# A nanobody against a putative transcriptional regulator from Rhizobiaceae

Target regulator: MASPDKPEADEWKARVLHAFAHPNRLKILLMLHQGKQSVGMLARELGVSETTVLKHLVVLRTSNIIVMRREGKAVFYEMAAPEWGAFLTLALDIPMRSDSGR

Starting nanobody: QVQLQESGGGLVQAGGSLRLSCAASGRISDFYGVGWFRQAPGKEREFVAAVEIDDGSTYYADSVKGRFTISRDNAKNTVFLQMNSLKPEDTAVYYCAGTDYSKDFGRPEFYIYWGKGTQVTVSS

This is the structural model for those sequences.
């Protein structure tokens, strides 16, 4: 239970966990773990519009999981810290148990 | 972590002018662009103007072109909205916000950090 003195820390943690809780955002994060990516590169890989990618990037950016880098007029994204890559790797290793049947 | 705060709102007669400021607590260059939006009671938030932080390129909604001027001062971490020839229909709460997106500055869903707003009231 969150302490009365630290309610924003628990809310921040919840927002971070929520940011990971989407298949497209997990794939975006996996791509960013491998190197910086533009909106166009992400959209092409996911097979979705740039607008759809941008909506996911807003969620990740506001949770401070990723950062924007500018190179002239070009905009790229990358992981904000290596700890997010480690967390992502652990989360992706969770085995799927409920579908052991066919 | 950047926080944005608007100031400069107030009451003004039609035809008058106001200058709004949007101050950032961190480096405003952490955004690709900064925009102004406004929301009148019972209406959706609408785009007013945006500026690219790096080179100062500007964008305006049709309803304010020629009357409003957006600018930035990177050294002061501030974006300004000069509003001239104000009309009663300009009455709204004005919000500034930062965006990473290099396209489509008129869409509020692509803005990351929002200020708390400043009231502008234009009396006839």
């Amino acid at each position: 239970m969150a302490s009365p003195d630290k309610p924003e820390a628990d809310e921040w943690k919840a927002r971070v966990l929520h940011a990971f809780a989407h298949p497209n955002r997990l794939k975006i994060l996996l791509m960013l773990h491998q190197g910086k990516q533009s909106v166009g590169m992400l959209a092409r890989e996911l097979g979705v519009s740039e607008t759809t990618v941008l909506k996911h990037l807003v969620v990740l950016r506001t949770s401070n999981i990723i950062v924007m880098r500018r190179e002239g007029k070009a905009v790229f994204y990358e992981m904000a810290a290596p700890e997010w890559g480690a967390f992502l790797t652990l989360a992706l290793d969770i085995p799927m148990r409920s579908d052991s049947g066919r | 972590q950047v926080q944005l705060q608007e100031s400069g709102g107030g009451l003004v007669q039609a035809g008058g002018s106001l200058r709004l400021s949007c101050a950032a607590s961190g480096r405003i260059s952490d955004f690709y662009g900064v925009g102004w939006f406004r929301q009148a009671p019972g209406k959706e938030r609408e785009f007013v103007a945006a500026v690219e932080i790096d080179d100062g390129s500007t964008y305006y909604a049709d309803s304010v072109k020629g009357r409003f001027t957006i600018s930035r001062d990177n050294a002061k971490n501030t974006v300004f909205l000069q509003m001239n020839s104000l009309k009663p229909e300009d009455t709204a709460v004005y919000y500034c916000a930062g965006t990473d997106y290099s396209k489509d500055f008129g869409r509020p869903e692509f803005y990351i950090y929002w200020g708390k707003g400043t009231q502008v009231t234009v009396s006839s």

The modelled site on the target had two parts. A helical face carried Val39, Gly40, Glu50, Thr51, Leu54, Lys55, Val58, Arg61 and Thr62. Beside it lay strands bearing Met68, Arg70, Val75 and Tyr77, joined by a loop containing Gly72 and Lys73.

All structures and binding effects described here were computed, and none was measured. Residues are numbered sequentially along each chain, without an antibody numbering scheme. Every mutation was made in the nanobody, and each design was built from and compared with the template, meaning the best design up to that point.

## CDR1 and the edges of the site

The first design introduced Asp30Tyr in CDR1 and Glu109Asp in CDR3. Neither old residue had assignable contacts, because the starting nanobody could not be placed reliably on the target. Predicted binding was improved, and the design became the template. Tyr30 lay against target Arg61 and hydrogen-bonded to it through the backbone, while Asp109 only grazed target Thr51. An aromatic ring suits arginine's flat guanidinium group, which may explain the gain, although the two mutations were not separated.

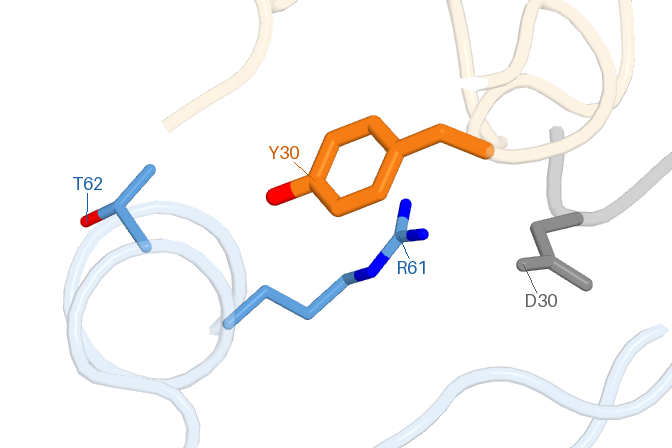
Asp30Tyr near target Arg61 and Thr62, with the old side chain in gray, the new one in orange and target residues in blue. Each close-up shows one of several predicted models, with close polar atoms joined by dashes; the discussion ignores those that don't recur across predictions.

Ser29Arg was paired with Asp55Ser. Ser29 had no lasting contact, whereas Asp55 in CDR2 formed a salt bridge with target Lys73. Predicted affinity was lower, and the template was kept. No dependable binding mode emerged. Removing an acid and adding a base probably both worked against this positively charged part of the site.

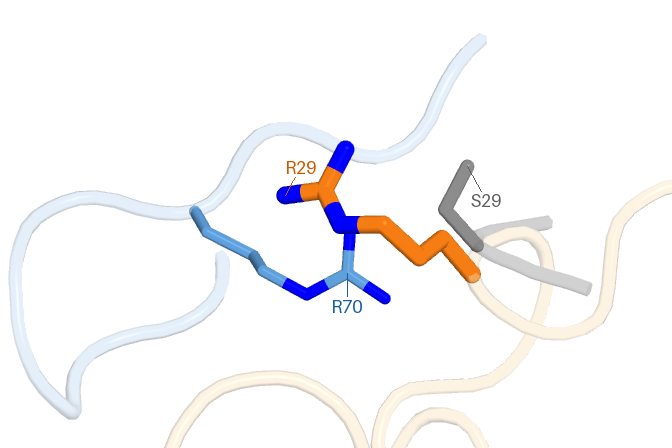
Ser29Arg, shown with target Arg70.

The next design combined Asp54Gln, Tyr101Asp and Phe110Asp. Asp54 had made a salt bridge with target Arg70, Tyr101 had contacted target Glu50 and Leu54, and Phe110 had rested on target Thr51 and Leu54. Predicted binding was much weaker, and the complex was no longer well defined. Likely causes included the lost ion pair and the exchange of two rings for carboxylates near a leucine and a glutamate.

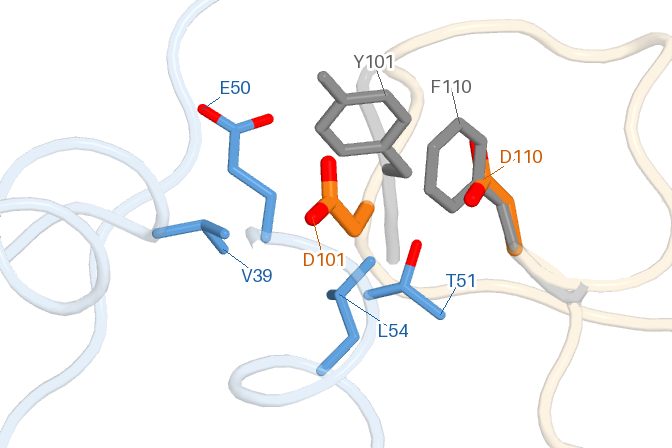
Tyr101Asp and Phe110Asp, overlaid on the template's pose beside target Val39, Glu50, Thr51 and Leu54.

## The basic patch and the helical face

Ile28Leu, Glu52Asp and Ile112Leu were all conservative mutations. Ile28 had no regular partner, Glu52 was ion-paired with target Lys73, and Ile112 touched target Val58. Together they were expected to enhance affinity greatly, and all three entered the template. Asp52 now bridged both target Arg70 and Lys73, Leu112 spread across target Leu54, Lys55 and Val58, and Leu28 remained uninvolved. Elsewhere, nanobody Lys103 gained a salt bridge to target Glu50, while Ser102 lost its hydrogen bond to the target Lys73 backbone. Better charge pairing and broader nonpolar contact may both have contributed.

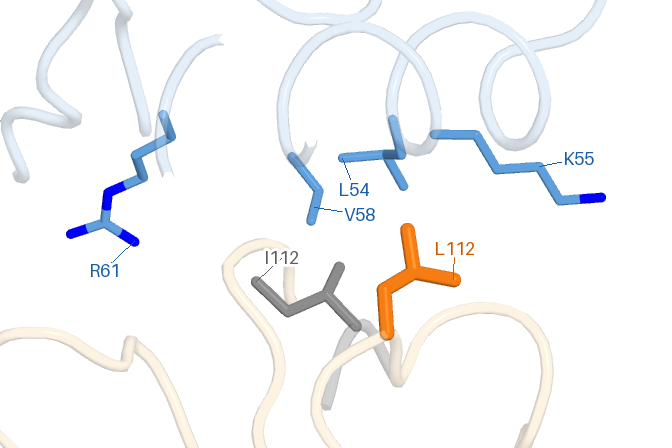
Ile112Leu among target Leu54, Lys55, Val58 and Arg61.

Tyr30Asp, Asp52Glu and Asp109Glu restored three starting residues. In the template, these positions engaged target Arg61, the Arg70 and Lys73 pair, and Thr51, respectively. The reversion was predicted to be severely damaging. The nanobody lost its defined placement, suggesting that the two new leucines could not anchor it without help.

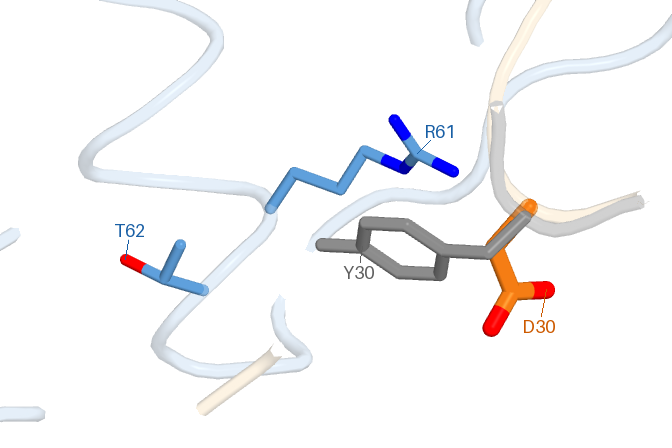
Tyr30Asp beside target Arg61 and Thr62.

Ser57Thr came with Tyr101Asn. Ser57 had only brushed target Lys73, but Tyr101 had covered target Val39, Glu50 and Leu54 and hydrogen-bonded to the glutamate. Predicted binding was sharply reduced. Thr57 stayed as peripheral as the serine, and Asn101 scarcely reached target Glu50 and Leu54. The small amide was probably a poor substitute for the ring's broad surface.

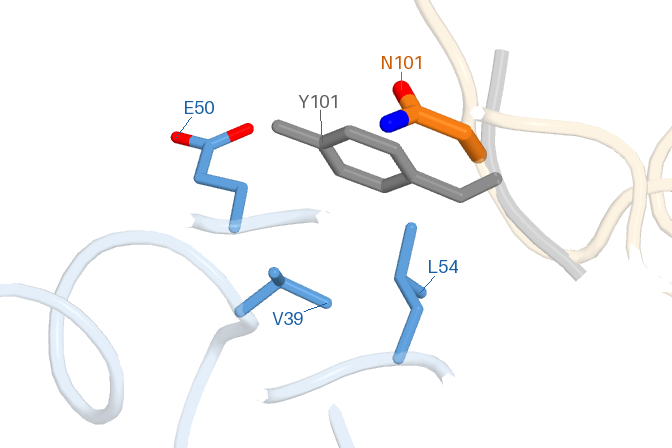
Tyr101Asn with target Val39, Glu50 and Leu54.

## Around target Arg61 and the strands

Tyr30Gln was made alone, replacing the ring that lay against target Arg61. Predicted affinity was far lower. Gln30 preserved the backbone hydrogen bond but not the packing, and nanobody Asp100 also stopped packing against that arginine. The value of Tyr30 therefore appeared to lie in its side chain.

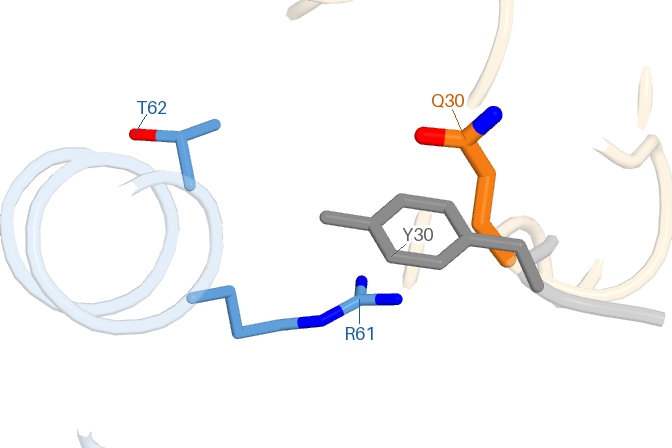
Tyr30Gln next to target Arg61 and Thr62.

Asp54Glu was combined with Asp100Ala. Asp54 had leaned on target Arg70, while Asp100 had formed a salt bridge with target Arg61 and a hydrogen bond with target Tyr77. Predicted binding was essentially unchanged, so the template stayed. Glu54 gained a salt bridge to target Arg70, Ala100 bonded to target Tyr77 through its backbone, and Asp109 gained a hydrogen bond to target Thr51. Either gains offset losses, or the Asp100 salt bridge had been worth little, as is common for ion pairs that compete with water.

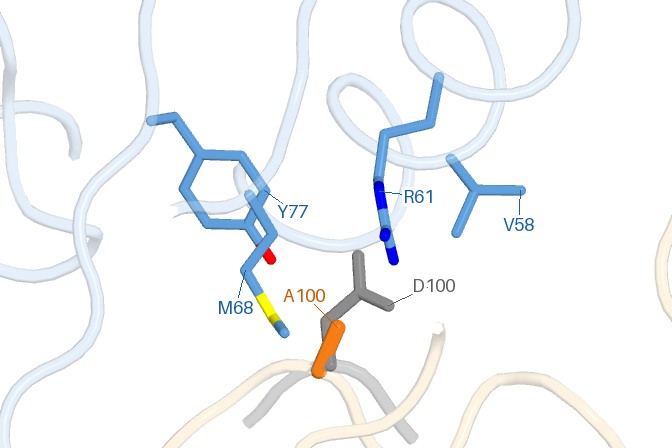
Asp100Ala with target Val58, Arg61, Met68 and Tyr77.

Another design carried Tyr30Trp, Asp52Tyr and Asp100Gln. Tyr30 and Asp100 had both engaged target Arg61, and Asp52 had paired with target Arg70 and Lys73. The set was expected to reduce affinity greatly, and it yielded no trustworthy complex. Three larger side chains may have crowded the interface while two complementary charges disappeared.

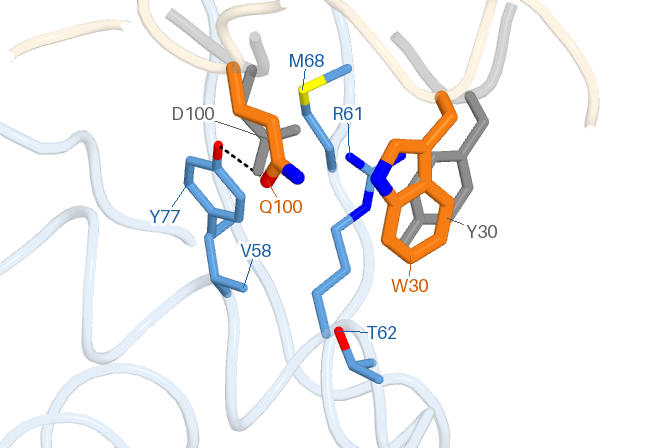
Asp100Gln and Tyr30Trp amid target Val58, Arg61, Thr62, Met68 and Tyr77.

Tyr32His, Asp52Arg and Tyr101Glu altered all three CDRs. Tyr32 had nestled against target Arg70, Lys73 and Val75, Asp52 had bridged the two basic residues, and Tyr101 had covered the patch around target Glu50. Predicted binding was far weaker. New contacts could not be assigned, but repulsion was a plausible cause, since an arginine would have faced two bases and a glutamate another acid.

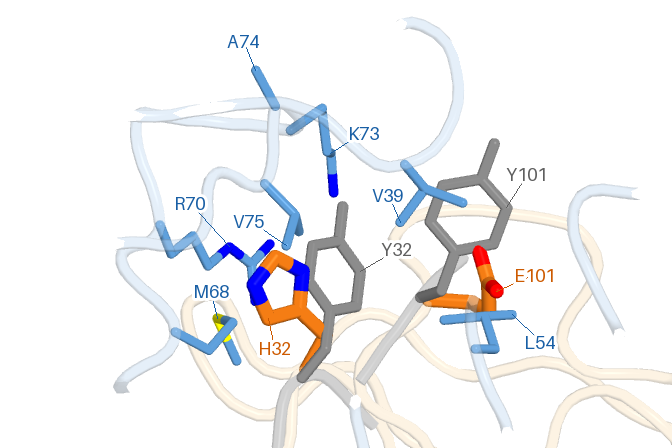
Tyr32His and Tyr101Glu, overlaid on the template's pose with target residues including Val39, Leu54, Arg70, Lys73 and Val75.

Gly33Ala and Ser57Asp were then joined with Asp100Ala. Gly33 had no persistent contact, Ser57 lay at the fringe of target Lys73, and Asp100 held target Arg61 and Tyr77. The combination was predicted to be advantageous and became the template. Asp57 formed a salt bridge with target Lys73, Ala100 made its backbone bond to target Tyr77, and Ala33 found no partner. Nanobody Tyr32 and Asp109 gained hydrogen bonds to target Arg70 and Thr51, respectively, and Ser102 settled against target Val75. The added acid was an attractive explanation, though it was never tested alone.

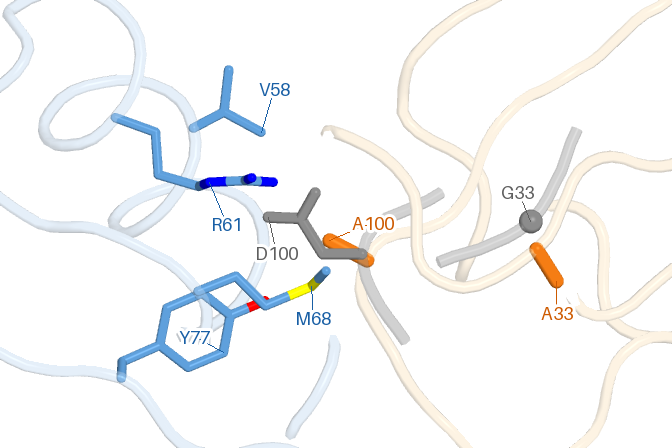
Asp100Ala and Gly33Ala, shown with target Val58, Arg61, Met68 and Tyr77.

## CDR3 and the neighboring loops

Ser29Gly accompanied Tyr101Thr. Ser29 had lightly touched target Met68, and Tyr101 still spanned target Val39, Glu50 and Leu54. Predicted binding was reduced. Gly29 kept the faint contact, but Thr101 reached only target Leu54 and made no hydrogen bond to Glu50. Again, a short side chain seemed unable to cover this patch.

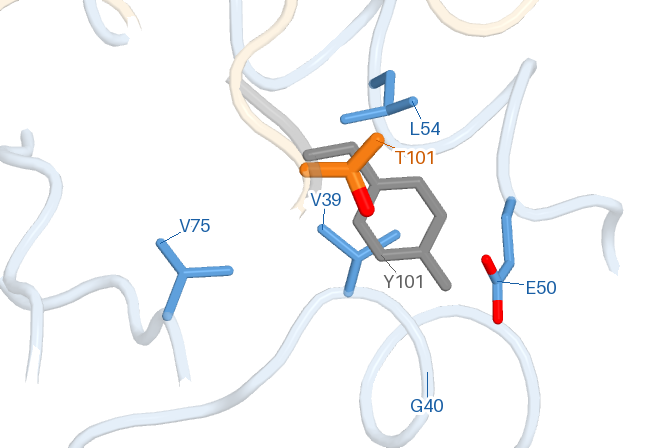
Tyr101Thr facing target Val39, Gly40, Glu50, Leu54 and Val75.

Asp54Glu, this time by itself, lengthened the acid resting against target Arg70. The mutation was predicted to be tolerated, with no clear gain, and was not carried forward. Glu54 added a salt bridge to that arginine, while nanobody Ser102 lost its contact with target Val75. The cost of ordering a more flexible side chain may have cancelled the benefit.

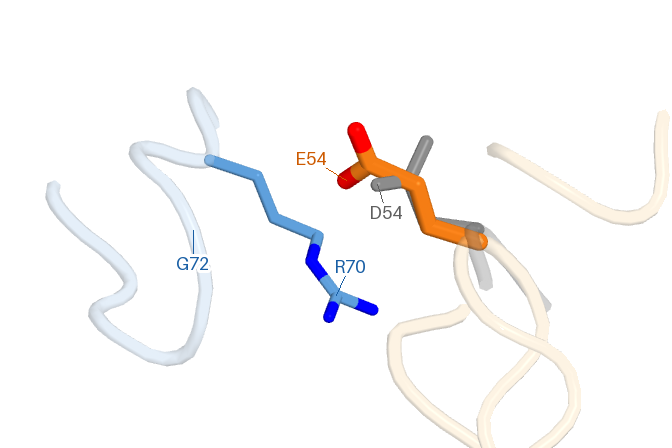
Asp54Glu beside target Arg70 and Gly72.

Phe105Leu changed a CDR3 residue that had no consistent contact with the target. Predicted affinity was higher, and the mutation joined the template. Leu105 also stayed off the interface. Ser102 traded its contact with target Val75 for a hydrogen bond to the target Lys73 backbone, and Tyr32 gave up side-chain hydrogen bonds to target Arg70 and Lys73. These shifts did not clearly explain the gain, which may have arisen from loop conformation.

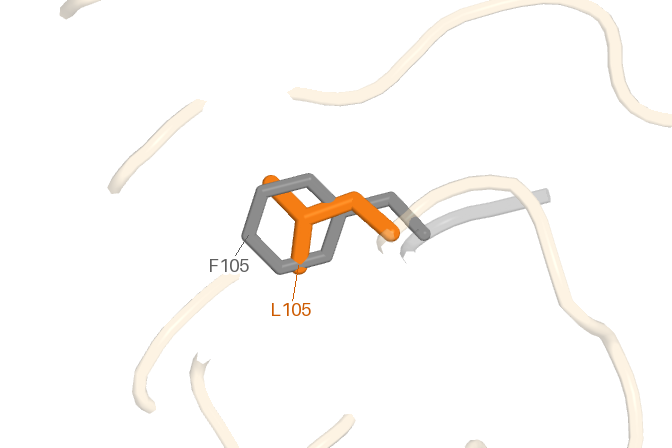
Phe105Leu, with no target residue near enough to be drawn.

Tyr101Pro and Phe110Arg replaced two rings that both lay against target Glu50 and Leu54. The pair was predicted to be highly damaging, and no reliable bound arrangement remained. Loss of the aromatic surfaces was a likely cause, and proline may also have distorted CDR3.

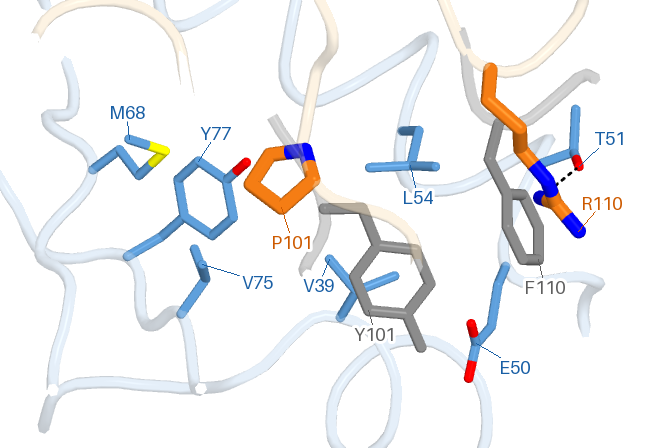
Tyr101Pro and Phe110Arg near target residues including Val39, Glu50, Thr51 and Leu54.

Tyr30Pro was coupled with Tyr101Phe. The first tyrosine had rested on target Arg61, and the second had hydrogen-bonded to target Glu50 while covering Val39 and Leu54. Predicted affinity was much lower. Pro30 retained only the backbone bond, whereas Phe101 retained the packing but lost the hydrogen bond. Because replacing Tyr30 alone had already been very costly, this design could not establish how much the Tyr101 hydroxyl mattered.

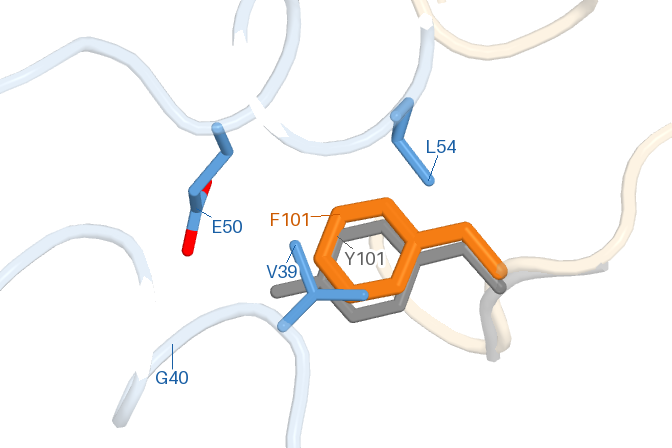
Tyr101Phe with target Val39, Gly40, Glu50 and Leu54.

## From target Lys73 to the helical face

Asp52Thr and Ser102Pro altered two partners of target Lys73. Asp52 had paired with its charge and that of target Arg70, and Ser102 had bonded to its backbone. Predicted binding was greatly reduced, leaving the nanobody's position uncertain. Threonine lacks the charge and proline cannot donate a hydrogen bond, so either might have loosened the hold on this loop.

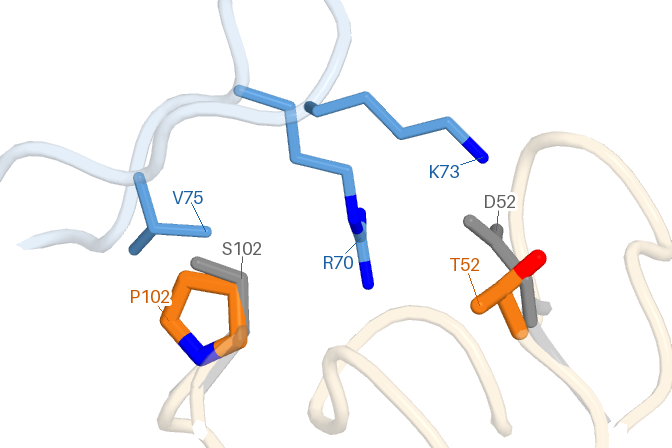
Ser102Pro and Asp52Thr around target Arg70, Lys73 and Val75.

The reversions Tyr30Asp, Asp52Glu and Asp109Glu were repeated on the newer template, where these positions still engaged target Arg61, the basic pair and Thr51. Predicted binding was again far weaker, but this time the complex could be interpreted. Asp30 kept only the backbone bond, Glu52 reached target Lys73 but not Arg70, and Glu109 lost the hydrogen bond to target Thr51. Besides the missing ring, the length of the two acids may have mattered, since their charge was unaltered.

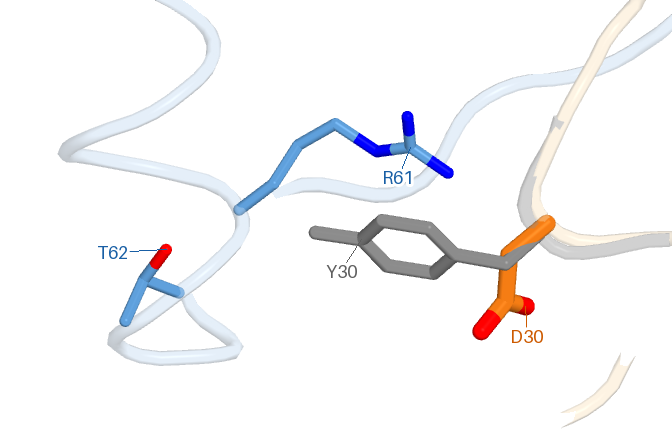
Tyr30Asp, shown with target Arg61 and Thr62.

Tyr30Asp was also combined with Asp104Glu and Leu112Val. Tyr30 had lain against target Arg61, Asp104 had no stable partner, and Leu112 had covered target Leu54, Lys55 and Val58. Predicted binding was weaker. Asp30 again held only the backbone bond, Glu104 remained free, and Val112 touched target Val58 alone. Diminished packing at positions 30 and 112 probably accounted for the decline.

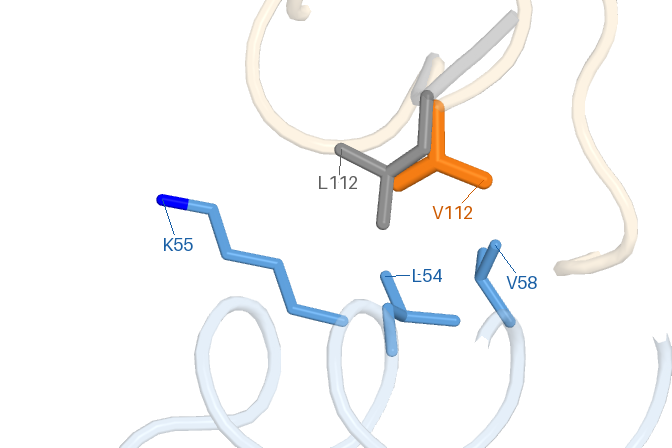
Leu112Val beside target Leu54, Lys55 and Val58.

## The interface as a whole

The best design was the template produced by Phe105Leu. It also carried Ile28Leu, Asp30Tyr, Gly33Ala, Glu52Asp, Ser57Asp, Asp100Ala, Glu109Asp and Ile112Leu. Its interface was modelled with confidence, and its predicted binding was far stronger than that of the starting nanobody.

Final nanobody: QVQLQESGGGLVQAGGSLRLSCAASGRLSYFYAVGWFRQAPGKEREFVAAVDIDDGDTYYADSVKGRFTISRDNAKNTVFLQMNSLKPEDTAVYYCAGTAYSKDLGRPDFYLYWGKGTQVTVSS

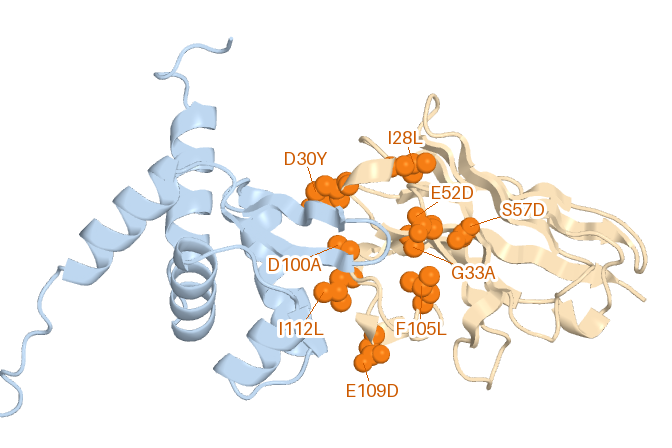
The final complex, with the target in pale blue, the nanobody in pale orange and side chains that differ from the start as orange spheres.

The predictions favored acidic side chains facing target Arg70 and Lys73. Nanobody Asp52 reached both, supported by Asp54, Asp55 and Asp57, with Tyr32 lying along the strands. Against target Arg61 they favored tyrosine at position 30, a preference backed by a single mutation.

On the rest of the helical face, they favored large aromatic or aliphatic side chains. Nanobody Tyr101, Phe110 and Leu112 surrounded target Leu54, and Tyr113 met target Val58. Lys103 and Asp109 supplied polar partners for target Glu50 and Thr51. Alanine sufficed at position 100, and leucine was preferred to phenylalanine at 105 despite making no steady contact.

The predictions argued against replacing Tyr30, shrinking or charging the side chains around target Leu54, and lengthening, neutralizing or reversing the charge of Asp52, although most of this evidence came from combined mutations. An extra salt bridge did not guarantee a gain. The favored binder combined short acids at the basic patch with broad packing across the helical face.